The target was the DUF3368 domain-containing protein from Hanamia caeni.

Target sequence: MVVVSDTSPVVCLIHLKQTNLLEKLFAQVLIPHSVYKELLQSDIIDNYFLHQNPFFKIKNPVNTAIVKKLGKQLDIGESEAIALSIEEKPEFLLIDESLGREIALQYNLSIKGTLGILLLGKQRKYLSEIKPLIFILQNEINFRIKPSLLQLVLQQANEQ

Starting minibinder: KKKKKKKRDKKLLKLLSKLASLLKKSKKPTDKSIKKAFKKFFKELKKNGDDDDDDDDDDDNDFWIAYDIVITFGDKKKVVKDFKKLTR

Predicted structure:
């Protein structure tokens, strides 16, 4: 199972100390070079990250015309992640940003955000609890969710 | 005011449960059924969603949280196809 990822889901999972969840769920995570550069430049990862996490691989889209077209509305990381996903047809494109998600759906891509990754991890019993992880995202990464919707999430996860 | 918010939250839960059930039962999810259910969900979410009004970022985020829930529990291929029309 191969996925392509934009920057935000990787940032969130590194912050939660849950990068191993990506390995357990997805055998290979492809990231465009632009996404890798964003992670490096933000000091979220170091030069040893790919060696320590060999399920991450850098792969760039070949179709530069699509990247340029997408770049009119999206940043370079999202544009390359969507373009790469059109070529690779991954199980999911991992992406959190609203406009990027809308555009990805217009290209018939299957998408999943950080919360979806946590829900899948719980469903497959790789995580015993997602409630404390969501709390960290809310308090430390400005993840916004209305309390009533959070109750729905936790009910679906059996973590009321 | 507190009772109205609690009643709205209960209605949102029912709508989300209906969405998840539609996807889980592997009925051929018609664009009509899923589109109608999501339109009701978003209408209820925006209606009296907060007293601050115009928190559009929260509404978009809540929509994508609902999407992640239904894609996790539903048929992925059918969910993607149905959501394409809702997010144009």
């Amino acid at each position: 199972m191969v996925v392509v990822s934009d920057t935000s889901p990787v940032v969130c999972l590194i912050h939660l100390k849950q990068t191993n969840l990506l390995e357990k769920l997805f055998a290979q995570v492809l990231i465009p070079h632009s996404v890798y550069k964003e992670l490096l430049q933000s000091d979220i990862i170091d030069n040893y990250f790919l060696h320590q996490n060999p399920f991450f691989k850098i792969k760039n889209p070949v179709n530069t015309a699509i990247v340029k077209k997408l770049g009119k509305q999206l940043d370079i990381g999202e544009s390359e992640a969507i373009a790469l996903s059109i070529e690779e047809k991954p199980e999911f494109l991992l992406i959190d940003e609203s406009l990027g998600r809308e555009i990805a759906l217009q290209y018939n891509l299957s998408i999943k955000g950080t919360l979806g990754i946590l829900l899948l991890g719980k469903q497959r019993k790789y995580l015993s609890e997602i409630k404390p992880l969501i709390f960290i995202l809310q308090n430390e990464i400005n993840f916004r969710i209305k309390p009533s919707l959070l109750q729905l999430v936790l009910q679906q996860a059996n973590e009321q | 005011k507190k009772k109205k918010k609690k009643k709205r939250d209960k209605k949102l839960l029912k709508l989300l449960s209906k969405l998840a059930s539609l996807l889980k039962k592997s009925k051929k999810p018609t664009d009509k059924s899923i589109k109608k259910a999501f339109k009701k969900f978003f209408k209820e979410l925006k209606k009296n969603g907060d007293d601050d009004d115009d928190d559009d970022d929260d509404d978009d985020n809540d929509f994508w949280i609902a999407y992640d829930i239904v894609i996790t529990f539903g048929d992925k291929k059918k969910v993607v196809k149905d959501f394409k029309k809702l997010t144009r």

All structures and binding changes described here were predicted by computation, and none was observed experimentally.

Candidate 1, p.Gly74Asp — predicted effect: favorable for binding. This binder loop glycine had no consistent partner, and the aspartate only grazed target Gln123. The binder shifted, however: its Asp9 gained a salt bridge to target Lys146, while its Leu13 and Leu16 left target Leu152. The benefit may have come from this repositioning. The edit was kept.

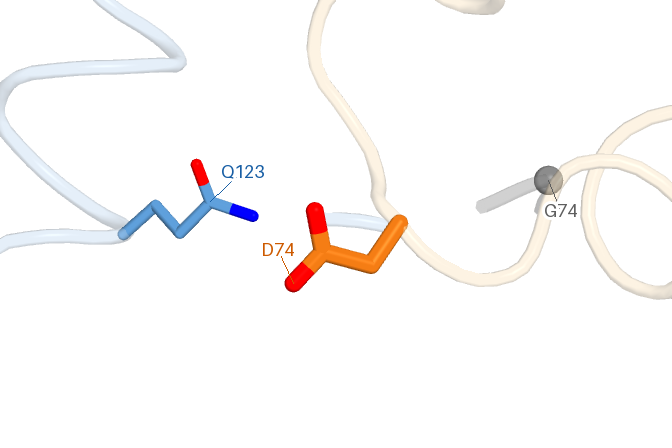
Edit p.Gly74Asp near target Gln123, with the old binder overlaid on the new pose, the old side chain gray, the new one orange and target residues blue. Throughout, dashed lines are the polar contacts of just the one model drawn; some don't hold up in repeat predictions, and the text doesn't count them.

I called candidate 2, p.Tyr67Leu, a heavy loser for predicted binding. In the binder's third helix, Tyr67 had rested against target Leu105 and Ile111. With leucine, no reliable pose emerged. The smaller, branched side chain perhaps could not cover this hydrophobic patch as the flat ring had. Tyrosine stayed.

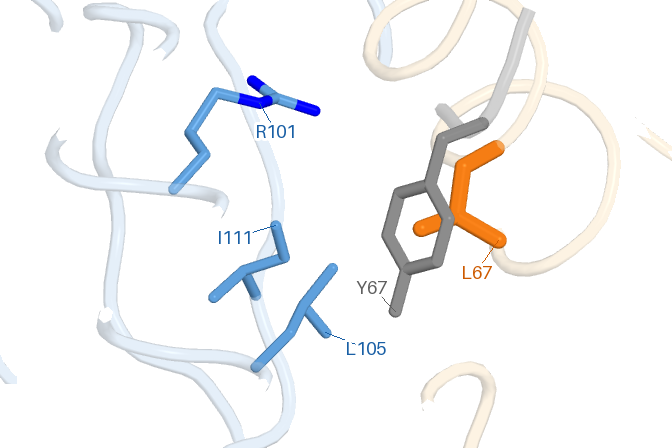
Edit p.Tyr67Leu beside target Arg101, Leu105 and Ile111.

Introduced as candidate 3, p.Val79Ala severely compromised predicted affinity. The valine, in the binder's fourth helix, had brushed target Leu152 and Gln156, whereas alanine made no lasting contact. The pose moved, and binder Asp9 lost its salt bridge to target Lys146. Valine's slight contacts hardly explained so large a loss, so its bulk may have helped position the binder's helices. The edit was dropped.

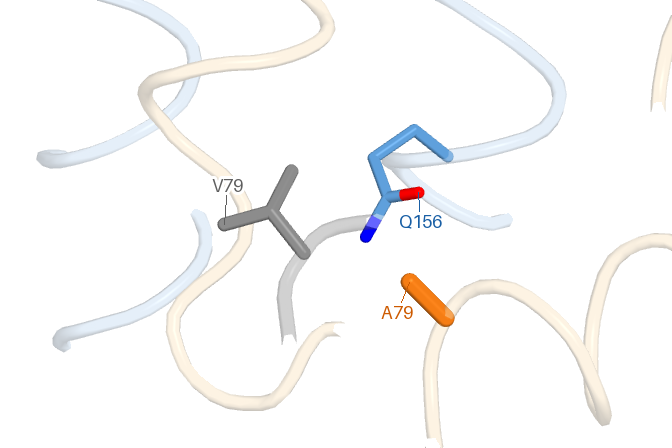
Edit p.Val79Ala near target Gln156, with the old binder overlaid on the new pose.

Candidate 4, p.Ile65Leu with p.Phe73Ser — predicted effect: favorable for binding. In the binder's third helix, Leu65 retained isoleucine's contacts with target Leu115 and Ile145 but exchanged Leu149 for Phe143. In the following loop, Phe73 had leaned on target Leu119 and Gln156, while serine only skimmed Gln123 and Gln156. Leucine's branching may have suited its hydrophobic pocket better, though neither edit was isolated. Both were carried forward.

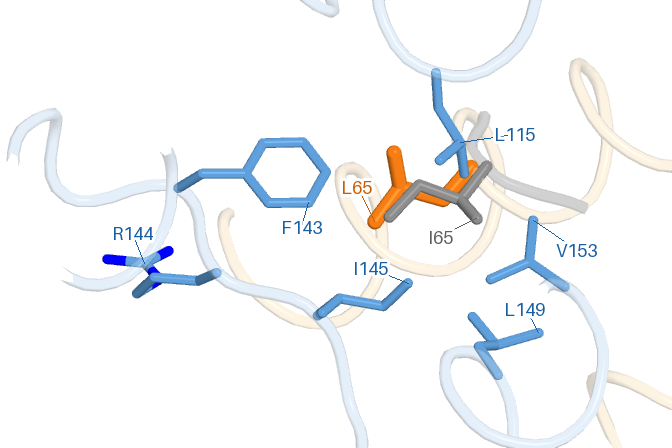
Edit p.Ile65Leu among target Leu115, Phe143, Ile145 and Leu149.

I called candidate 5, p.Trp64Phe, about neutral for predicted binding. From the binder's third helix, phenylalanine covered the same target residues as tryptophan: Ser98, Arg101, Glu102, Leu105 and Ile111. Its backbone also hydrogen-bonded to target Arg101. A smaller aromatic ring apparently sufficed here, but without a clear gain, the best design so far kept Trp64.

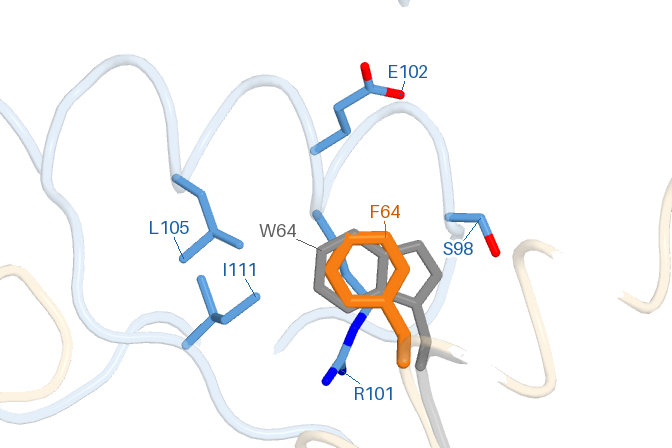
Edit p.Trp64Phe with target Ser98, Arg101, Glu102, Leu105 and Ile111.

Introduced together in candidate 6, p.Leu65Arg and p.Ala66Gly sharply reduced expected affinity. In the binder's third helix, Leu65 had nestled among target Leu115, Phe143 and Ile145, while Ala66 just reached target Leu149. The edited binder could not be placed reliably. Burying a charge is costly and glycine tends to loosen helices, so either edit could have been responsible. Neither was kept.

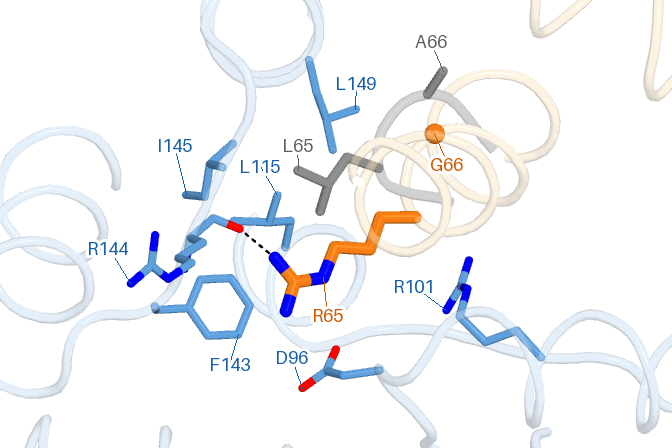
Edits p.Leu65Arg and p.Ala66Gly near target Leu115, Phe143, Ile145 and Leu149.

Candidate 7, p.Phe38Tyr, p.Asp60Ala and p.Asp82Ala — predicted effect: unfavorable for binding. In the binder's second helix, position 38 gave up packing against target Leu105 for a faint contact with Glu102. Binder position 60, in the third helix, still grazed target Ser98. In the fourth, Ala82 lay against target Leu152 in place of aspartate's hydrogen bond to Gln156. The lost packing or the lost bond could have mattered, and all three edits were discarded.

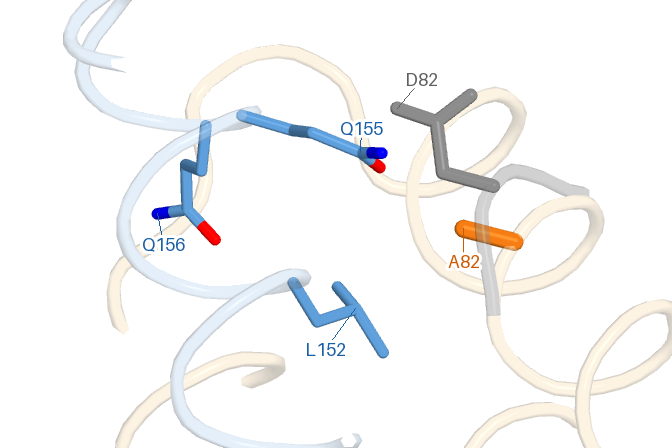
Edit p.Asp82Ala beside target Leu152, Gln155 and Gln156.

I called candidate 8, p.Lys46Leu, a loser for modelled binding. The lysine, in the binder's second helix, had lightly met target Glu102, whereas leucine lightly met target Ser148 and Leu149. Binder Lys35 also lost its hydrogen bond to the backbone of target Gln106. Removing a positive charge near the glutamate may have cost an attraction that such sparse packing could not replace. Lysine stayed.

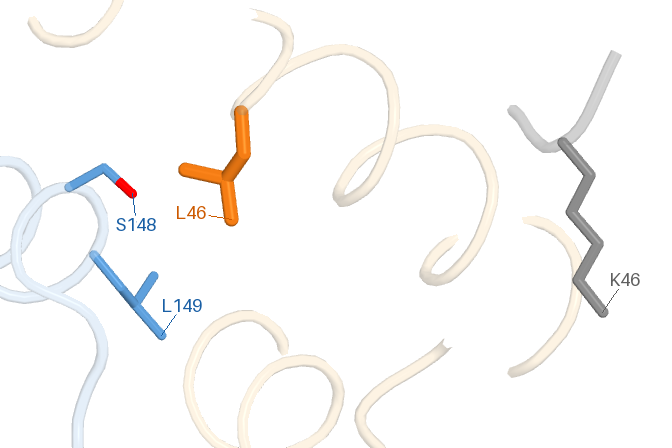
Edit p.Lys46Leu near target Ser148 and Leu149, with the old binder overlaid on the new pose.

Introduced in candidate 9, p.Lys5Gln and p.Tyr67Trp compromised computed affinity. Position 5, in the binder's first helix, lost a marginal contact with target Lys146. Binder Trp67 still met target Leu105 but lacked tyrosine's contact with Ile111. Alongside the earlier leucine result, this suggested that position 67 needed a particular shape more than hydrophobic bulk, although the glutamine may have contributed. Both edits were dropped.

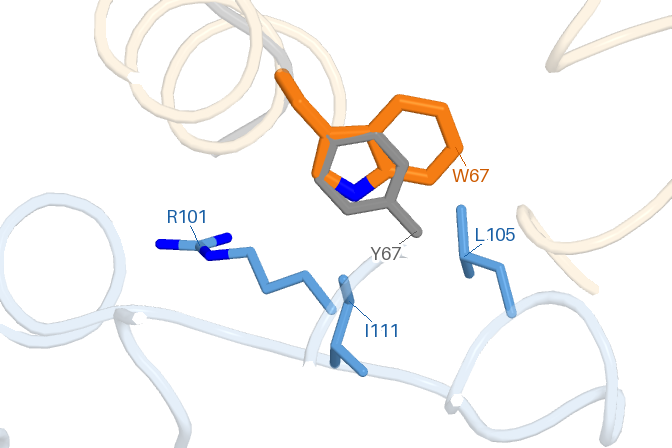
Edit p.Tyr67Trp with target Arg101, Leu105 and Ile111.

Candidate 10, p.Lys35His, p.Ala66Leu and p.Asp82Asn — predicted effect: roughly neutral for binding. In the binder's second helix, His35 settled against target Leu105 and Asn108, replacing lysine's packing and hydrogen bond at Gln106. Binder Leu66 engaged target Leu149 more fully than alanine had, and binder position 82 traded its hydrogen bond with target Gln156 for packing against Gln155. New packing may have offset the lost bonds. The best design so far was unchanged.

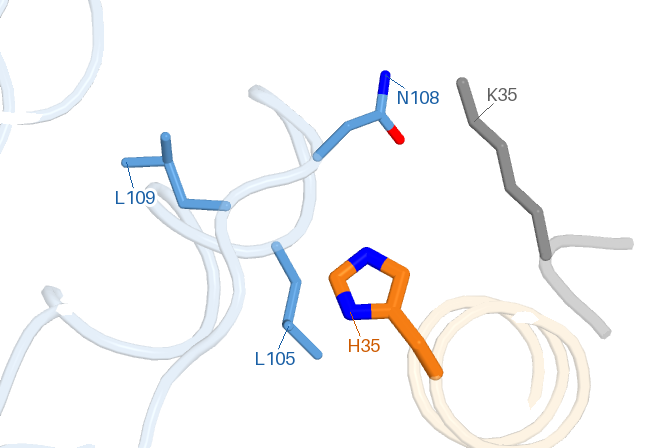
Edit p.Lys35His near target Leu105, Asn108 and Leu109, with the old binder overlaid on the new pose.

I called candidate 11, combining p.Leu12Lys, p.Asp68Tyr and p.Leu86His, a loser by a wide margin for predicted binding. In the binder's third helix, Asp68 had formed a salt bridge with target Arg101 and a hydrogen bond to the Gly113 backbone, despite the nearby negative charge of target Asp96. Binder Leu12 had lain against target Lys146 and Leu149, and binder Leu86 against target Gln151 and Leu152. No dependable pose remained. Losing a compact charged anchor was a plausible cause, but so was making either leucine position polar. None was kept.

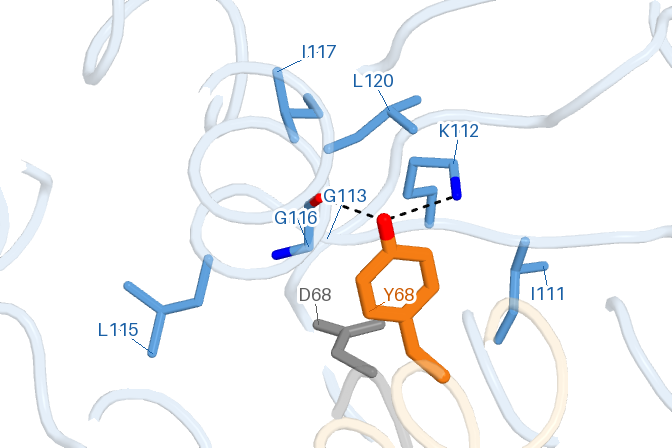
Edit p.Asp68Tyr among target Ile111, Lys112, Gly113, Leu115 and Gly116.

Introduced alone as candidate 12, p.Ile69Lys greatly weakened predicted affinity. Ile69, in the binder's third helix, had fitted against target Leu115, Leu152 and Val153. Lysine lay against target Leu119 and Gln156 instead, and binder Asp9 and Leu12 lost their interactions with target Lys146. The hydrophobic cluster probably could not accommodate a charge. Isoleucine stayed.

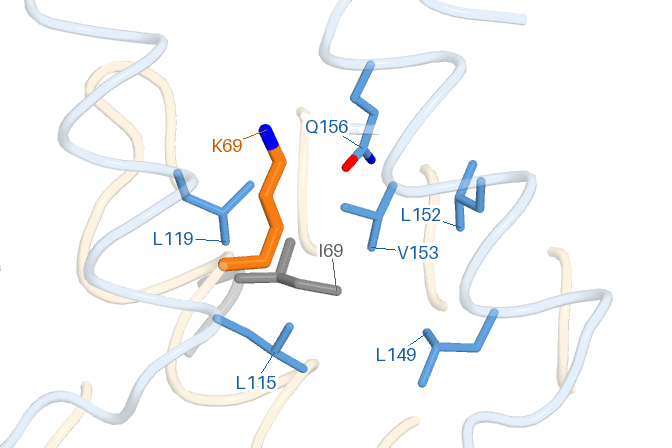
Edit p.Ile69Lys with target Leu115, Leu119, Leu152, Val153 and Gln156.

Candidate 13, p.Phe42Ile, p.Asp60Val and p.Leu86Ile — predicted effect: favorable for binding. Position 42, in the binder's second helix, remained against target Glu102, and binder position 60 still only brushed target Ser98. In the fourth helix, Ile86 kept leucine's contacts with target Gln151 and Leu152 and added Ser148. A closer fit along that target helix may have helped, but no single edit could be credited. All three entered the best design so far.

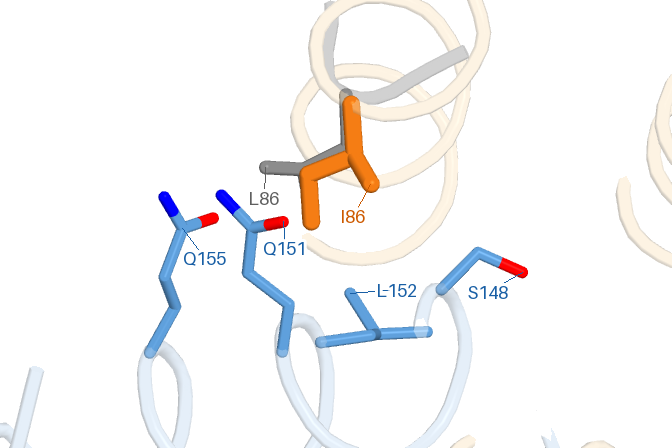
Edit p.Leu86Ile beside target Ser148, Gln151, Leu152 and Gln155.

I called candidate 14, p.Trp64Tyr with p.Val79Ile, a heavy loser for computed binding. Binder Tyr64 preserved most of tryptophan's contacts but lost target Ile111, while binder Ile79 kept target Gln156 but lost Leu152. Since phenylalanine had been tolerated at position 64, a smaller ring alone seemed an unlikely cause. The added hydroxyl or the extra bulk at position 79 may have disturbed the fit. Both edits were discarded.

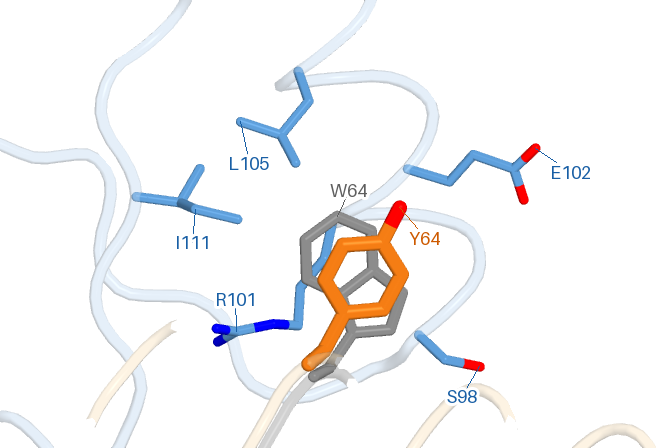
Edit p.Trp64Tyr among target Ser98, Arg101, Glu102, Leu105 and Ile111.

Introduced by itself in candidate 15, p.Ala66Leu left predicted affinity roughly conserved. Alanine had skimmed target Leu149, and leucine made only glancing contact with Leu149 and Leu152. As in candidate 10, the larger side chain appeared tolerable without bringing a benefit, perhaps because it sat at the edge of the interface. Alanine was retained.

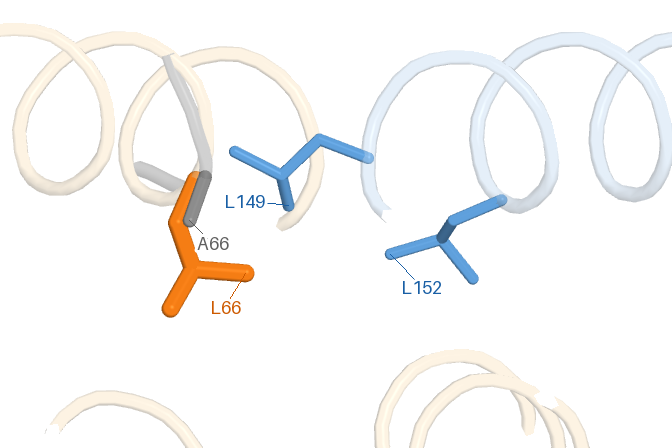
Edit p.Ala66Leu near target Leu149 and Leu152.

Candidate 16, p.Thr72His — predicted effect: favorable for binding. At the end of the binder's third helix, threonine had contacted target Leu119 and Leu120 and hydrogen-bonded to Lys112 and, through its backbone, Gln123. Histidine lost those bonds and lay against target Leu119 and Gln123, where a polar ring may have suited the mixed surface. Elsewhere, binder Leu16 regained target Leu152, and binder Asp58 replaced Asp9 in a salt bridge with target Lys146. The edit was kept.

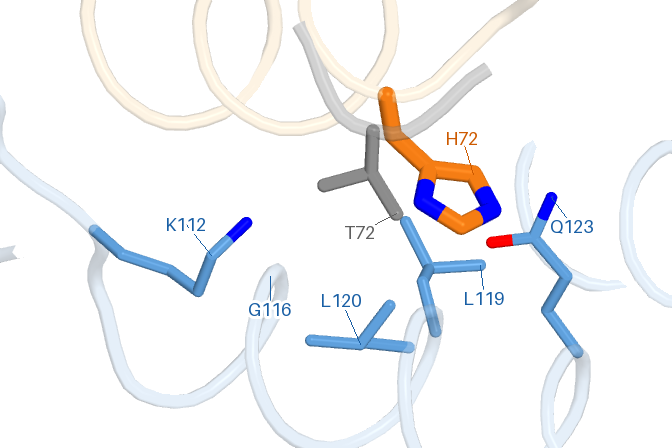
Edit p.Thr72His with target Lys112, Leu119, Leu120 and Gln123.

I called candidate 17, p.Asp62Asn, a loser by a large margin for predicted binding. Asp62, in the binder's third helix, had formed a salt bridge with target Lys146. Asparagine instead hydrogen-bonded to that residue's backbone and rested against target Ile145, Lys146 and Leu149. Binder Asp58 lost its bridge to the same lysine. Because aspartate and asparagine are nearly equal in size, the missing charge was the likeliest cause. Aspartate stayed.

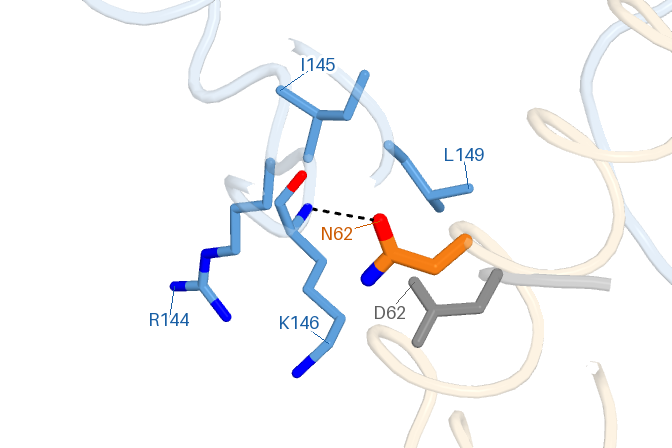
Edit p.Asp62Asn beside target Arg144, Ile145, Lys146 and Leu149.

The best design overall was candidate 16, predicted to bind far better than the starting minibinder, with a confidently modelled interface. It carried p.Phe42Ile, p.Asp60Val, p.Ile65Leu, p.Thr72His, p.Phe73Ser, p.Gly74Asp and p.Leu86Ile.

Final sequence: KKKKKKKRDKKLLKLLSKLASLLKKSKKPTDKSIKKAFKKFIKELKKNGDDDDDDDDDDVNDFWLAYDIVIHSDDKKKVVKDFKKITR

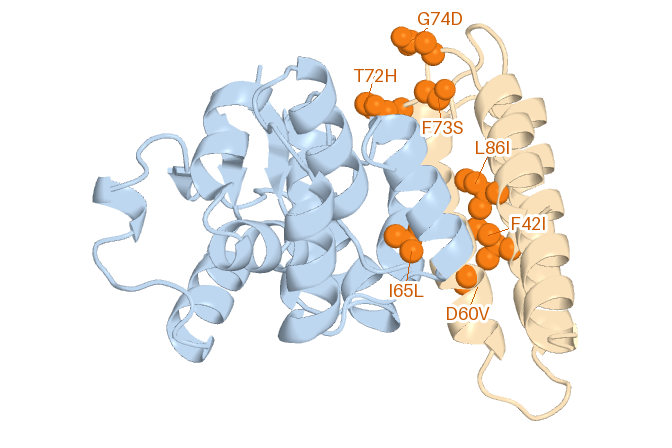
The whole final complex, with the target pale blue, the binder pale orange and side chains that differ from the start as orange spheres.

The predictions favored an interface built around the binder's third helix. Its core was aliphatic: binder Leu65 against target Leu115, Phe143, Ile145 and Leu149, and binder Ile69 against target Leu115, Leu149, Leu152 and Val153. Beside it, the target's Leu105 and Ile111 patch suited aromatic rings, with tryptophan or phenylalanine at binder position 64 and tyrosine at 67. Negative charge was favored at binder position 62, facing target Lys146, and probably at 68, facing target Arg101, although 68 was never edited alone. Histidine at binder position 72 and aspartate at 74 each improved modelled binding. From the fourth helix, binder Val79 and Ile86 added branched hydrophobic side chains around target Leu152.

The predictions argued against lysine at binder position 69, removing the charge at 46 or 62, leucine at 67 and alanine at 79. Less certainly, since they came with other edits, they also disfavored arginine at 65, tyrosine at 64 or 68, tryptophan at 67 and isoleucine at 79.